User: A tryptophan sits in a loop of my target, a cupin type-2 domain-containing protein from Alphaproteobacteria. What suits a nanobody aimed at the surface around it?

Target: MPQKKKIDVPSLPAKIGTLYPPPYHTNTRARVKRALGDTAGLTQFGVNMTTLPPGTWSALPHWHEKEDEFVYIVSGHPTLVYGDTEEQLAPGDCAGFKAGEEIGHCLQNRTDSDVIVLEVGSRIAGERAYYPGLDLMADTASDAFYHHLDGTPYADIKRRGPDDD

Starting nanobody: EVQLQESGGGLVQAGGSLRLSCAASGRTFSLNVMGWFRQAPGKEREFVAEILWGSGSTYYADSVKGRFTISRDNAKNTVYLQMNSLKPEDTAVYYCAALSWRRPTYDYWGQGTQVTVSS

Model: Every structure and outcome here is computed, and none has been checked by experiment. Numbering runs sequentially along each chain, without an antibody scheme, and all mutations are in the binder.

User: The first round is Y59D/S100D/R102P. Y59 in CDR2 rests against target R29, while S100 and R102 in CDR3 graze target W57 and E86, respectively. What happens?

Model: It ranks far lower than the start, with no reliable pose. Losing the aromatic contact, adding negative charge or constraining CDR3 with proline could each be responsible.

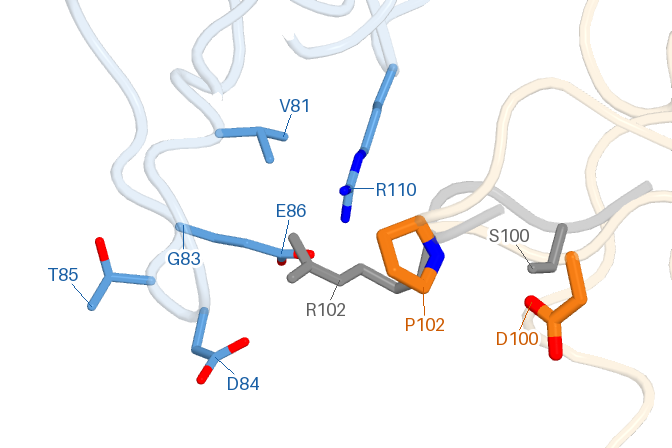
R102P and S100D overlaid on the earlier pose near target E86 and R110, with old side chains gray, new ones orange and target residues blue. Dashes in these pictures mark polar contacts in a single prediction; the text goes by what most predictions agree on, which may be fewer bonds.

User: What about W101L? This CDR3 tryptophan lies against target G55, W57, Q108, N109 and R110, and its backbone hydrogen-bonds to Q108.

Model: Predicted binding is sharply reduced, and the binder cannot be placed with confidence. Leucine is hydrophobic too, but probably cannot cover the surface that the broad, flat indole spans.

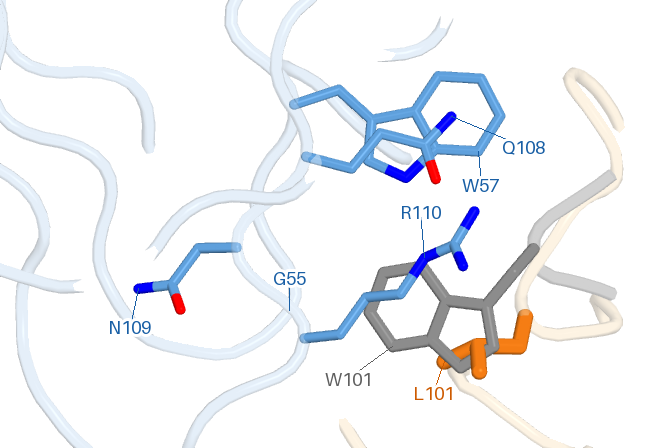
W101L with target G55, W57, Q108, N109 and R110.

User: And N32K? In CDR1, N32 hydrogen-bonds to target N27 and the backbone of G55.

Model: It comes out far behind in the prediction. No dependable pose emerges, but a long, charged lysine is unlikely to reproduce the bonds of a short amide that both donates and accepts them.

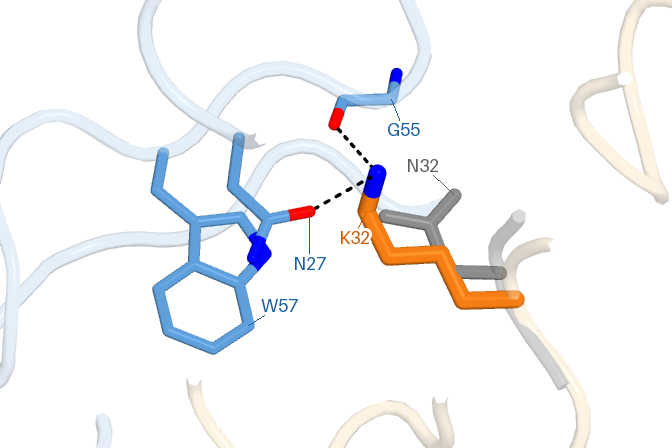
N32K beside target N27, G55 and W57.

User: What does R102Y do, given that the arginine only brushes target E86?

Model: It ranks higher than the start and becomes the current lead. The tyrosine makes only glancing contact with target E86 and R110, so the contacts do not explain the gain.

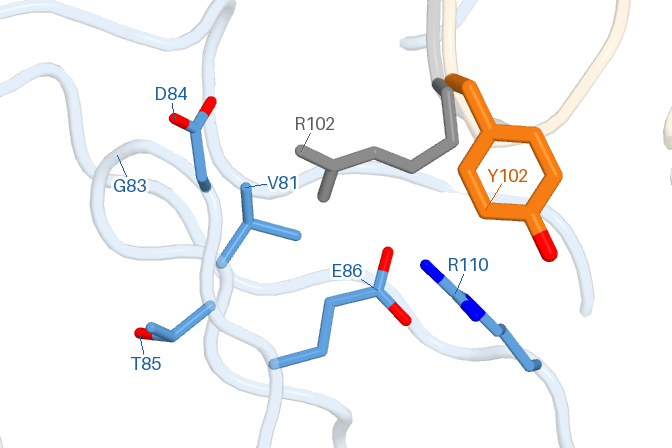
R102Y near target E86 and R110.

User: On that lead, how does E50D/L52I/S100L fare? E50 forms a salt bridge with target R29, L52 leans on target G55, and S100 skims target W57.

Model: It is expected to reduce affinity greatly. D50 keeps the salt bridge, I52 only grazes target R29, P54 and G55, and L100 finds no lasting partner. Binder P104 also loses its backbone hydrogen bond to target N27. The shorter acid may shift the binder, or the new leucine may disturb CDR3, but the effects cannot be separated.

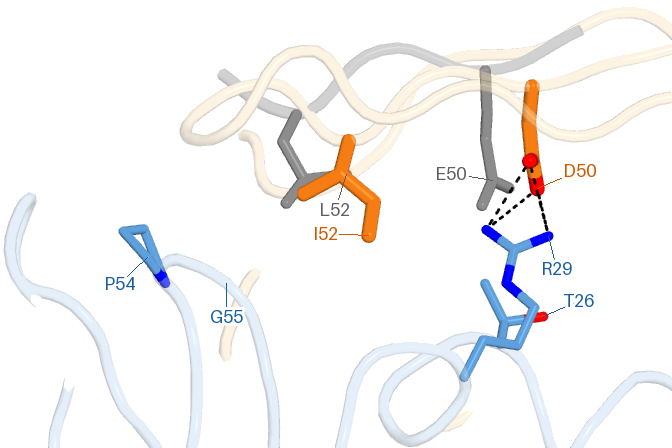
L52I and E50D with target T26, R29, P54 and G55.

User: What about G54L, at a CDR2 glycine with no consistent target contact?

Model: Predicted binding is improved, so G54L joins R102Y in the current lead. The leucine reaches target P54, R110 and T111. It probably adds nonpolar contact with the proline ring and the carbon-rich parts of the arginine and threonine.

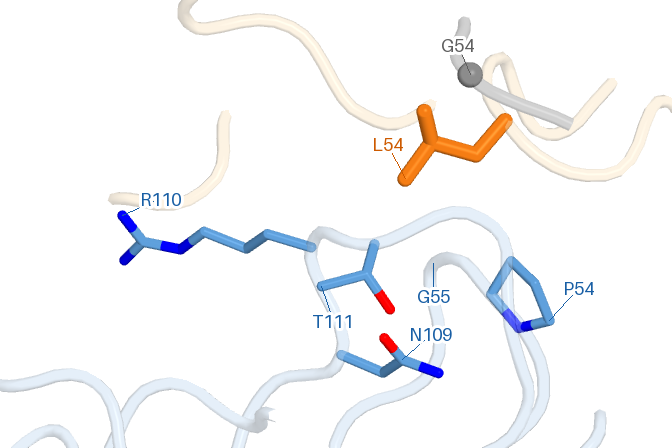
G54L beside target P54, R110 and T111.

User: And L99G? This CDR3 leucine sits against target T26 and N27.

Model: The variant ranks far lower. Glycine gives up those contacts, and binder N32 loses its hold on target G55. New contacts appear from binder P104 to target W57 and from binder D62 to target D165, though the latter brings like charges together. Removing the side chain probably leaves a gap and loosens the loop.

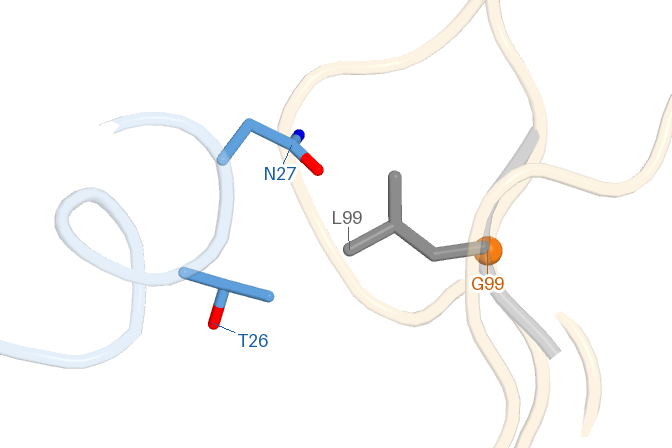
L99G next to target T26 and N27.

User: How about L52I/L99V/T105V? L52 now just brushes target P54 and G55, L99 meets target T26 and N27, and T105 rests on target P23 and Y24.

Model: This comes out ahead in the prediction, and all three mutations enter the current lead. I52 and V105 keep the same partners, V99 touches its own more lightly, and binder P104 gains contact with target W57 and L60. These compact, branched side chains may seat CDR3 better, though no single mutation can take the credit.

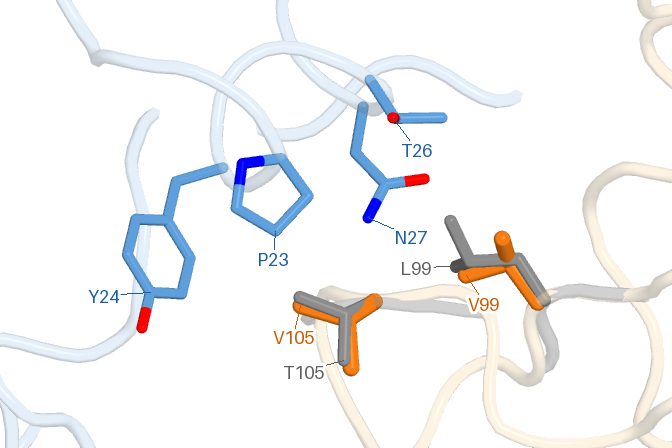
T105V and L99V with target P23, Y24, T26 and N27.

User: What follows from L54N/S55R/Y102K? L54 lies against target R110 and T111, S55 meets target P54, and Y102 skims target E86 and R110.

Model: Predicted binding is greatly reduced. New polar contacts do form: N54 hydrogen-bonds to the target backbone at G55, R110 and T111, R55 bonds to target P54 and T56, and K102 makes a salt bridge with target E86. However, the bond from binder P104 to target N27 disappears, as does the contact of V105 with target P23. The new bonds may not repay those losses and the cost of stripping water from polar groups.

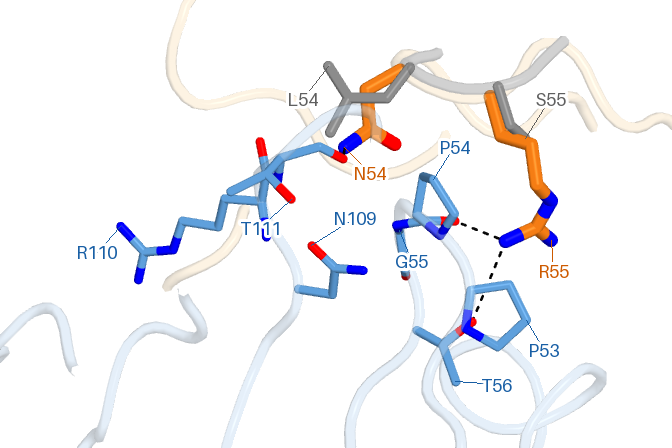
L54N and S55R among target P54, G55, T56, R110 and T111.

User: And L54S/Y59V/P104S? L54 contacts target R110 and T111, and Y59 contacts target R29 and P162. P104 nestles against target W57, L60 and L134, with its backbone bonded to N27.

Model: It falls far behind in the prediction and yields no trustworthy pose. All three mutations remove nonpolar surface, and losing proline may also make CDR3 more flexible. Their individual shares are unknown.

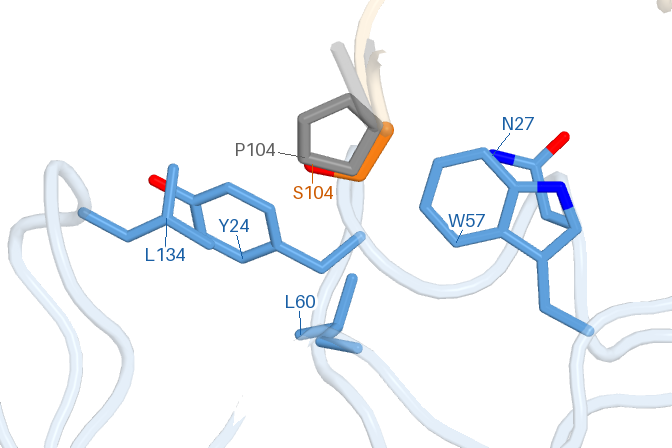
P104S overlaid on the earlier pose near target N27, W57, L60 and L134.

User: What does W101Q do? The tryptophan still spans target G55, W57 and Q108 through R110.

Model: A large drop in affinity is expected. Q101 keeps only the backbone bond to target Q108 and contact with R110, while binder L54, P104 and V105 each lose an interaction. Together with W101L, this suggests that the large aromatic ring itself matters.

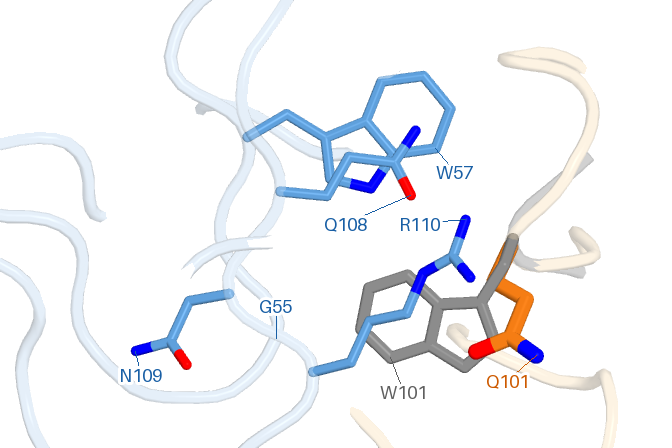
W101Q with target G55, W57, Q108, N109 and R110.

User: How does L54D fare, replacing the leucine against target R110 and T111?

Model: It ranks far below the current lead. The aspartate merely grazes target R110 and forms no salt bridge. This spot seems to favor nonpolar contact, despite the nearby positive charge.

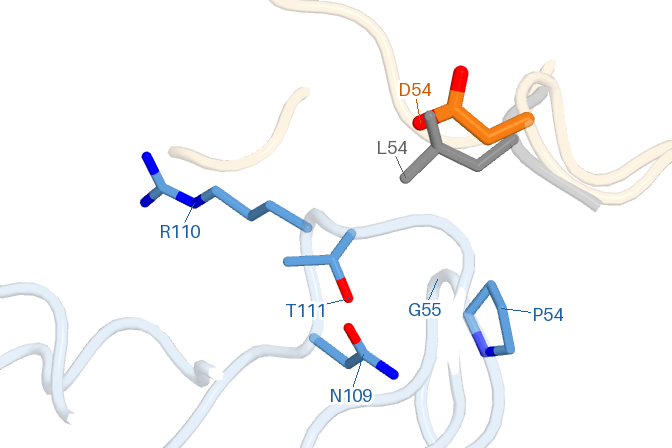
L54D near target P54, R110 and T111.

User: What about Y59P, where the tyrosine leans on target R29 and P162?

Model: Predicted binding is reduced. Proline keeps contact with target R29 but not P162. Binder L54 trades target T111 for G55, and binder P104 loses its bond to target N27. Proline's shorter reach and constrained backbone may shift the whole fit.

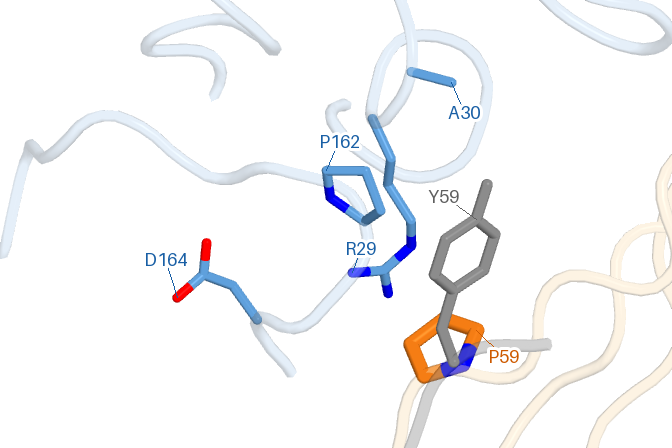
Y59P beside target R29 and P162.

User: And I52H? The isoleucine lightly touches target P54 and G55.

Model: Predicted binding is essentially unchanged, and the current lead keeps I52. Histidine settles against target T26, while binder N32, L54 and V105 lose contact with target G55, T111 and P23, respectively. The gain and losses may roughly cancel.

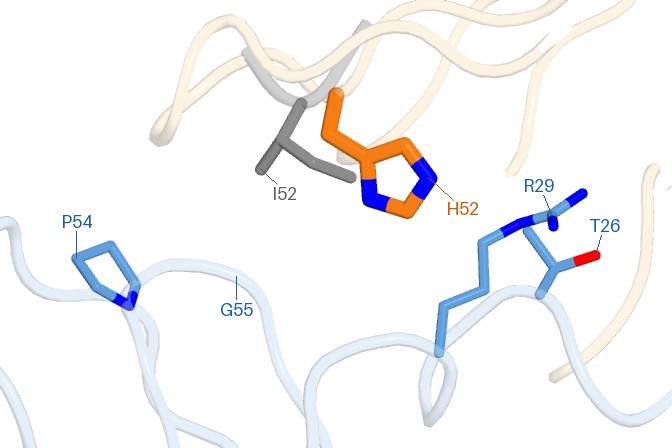
I52H with target T26, R29, P54 and G55.

User: What happens with L54Y, at the leucine that meets target R110 and T111?

Model: It comes out far behind in the prediction. The tyrosine makes no stable target contact, perhaps because its rigid ring is too large to sit where leucine does.

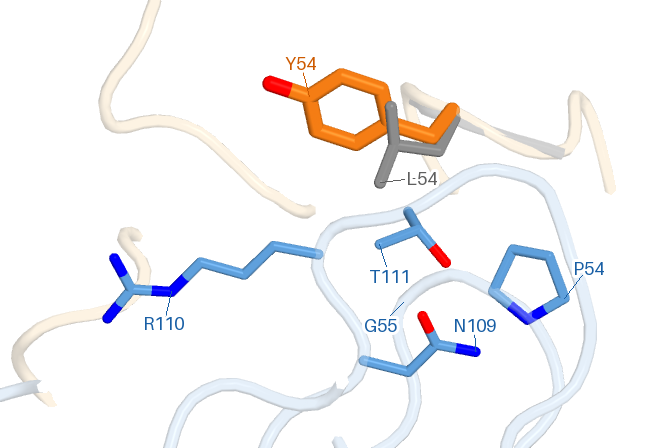
L54Y near target P54, R110 and T111.

User: Which design is best overall?

Model: The one carrying L52I/G54L/L99V/R102Y/T105V. It ranks far higher than the start and has a confidently predicted interface.

Final nanobody: EVQLQESGGGLVQAGGSLRLSCAASGRTFSLNVMGWFRQAPGKEREFVAEIIWLSGSTYYADSVKGRFTISRDNAKNTVYLQMNSLKPEDTAVYYCAAVSWYRPVYDYWGQGTQVTVSS

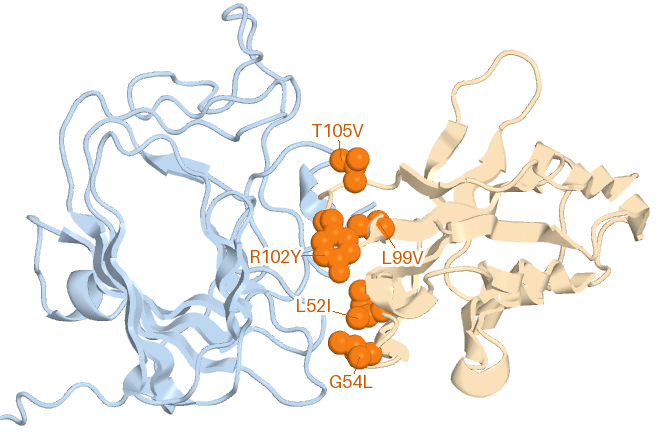
The whole final complex, with the target pale blue, the binder pale orange and side chains that differ from the start as orange spheres.

User: So what does this target want from a binder?

Model: The predictions favor tryptophan at binder position 101, across target G55, W57 and Q108 through R110, and a short amide at 32, bonded to target N27 and G55. They also favor a medium-sized aliphatic side chain, leucine, at 54 against target R110 and T111. Tyrosine is preferred over proline at 59, against target R29 and P162, and over arginine at 102, for unclear reasons.

The best model also has binder P104 against target W57, L60 and L134, binder E50 paired with target R29, and valines at 99 and 105, though these choices are compared only in combined mutations. Position 52 tolerates either isoleucine or histidine.

The predictions disfavor shrinking 101, lysine at 32, glycine at 99, and an acid or a bulky ring at 54. They also argue against extra polar bonds that come at the expense of the existing CDR3 fit, since several lower-ranked variants lose the backbone bond from binder P104 to target N27.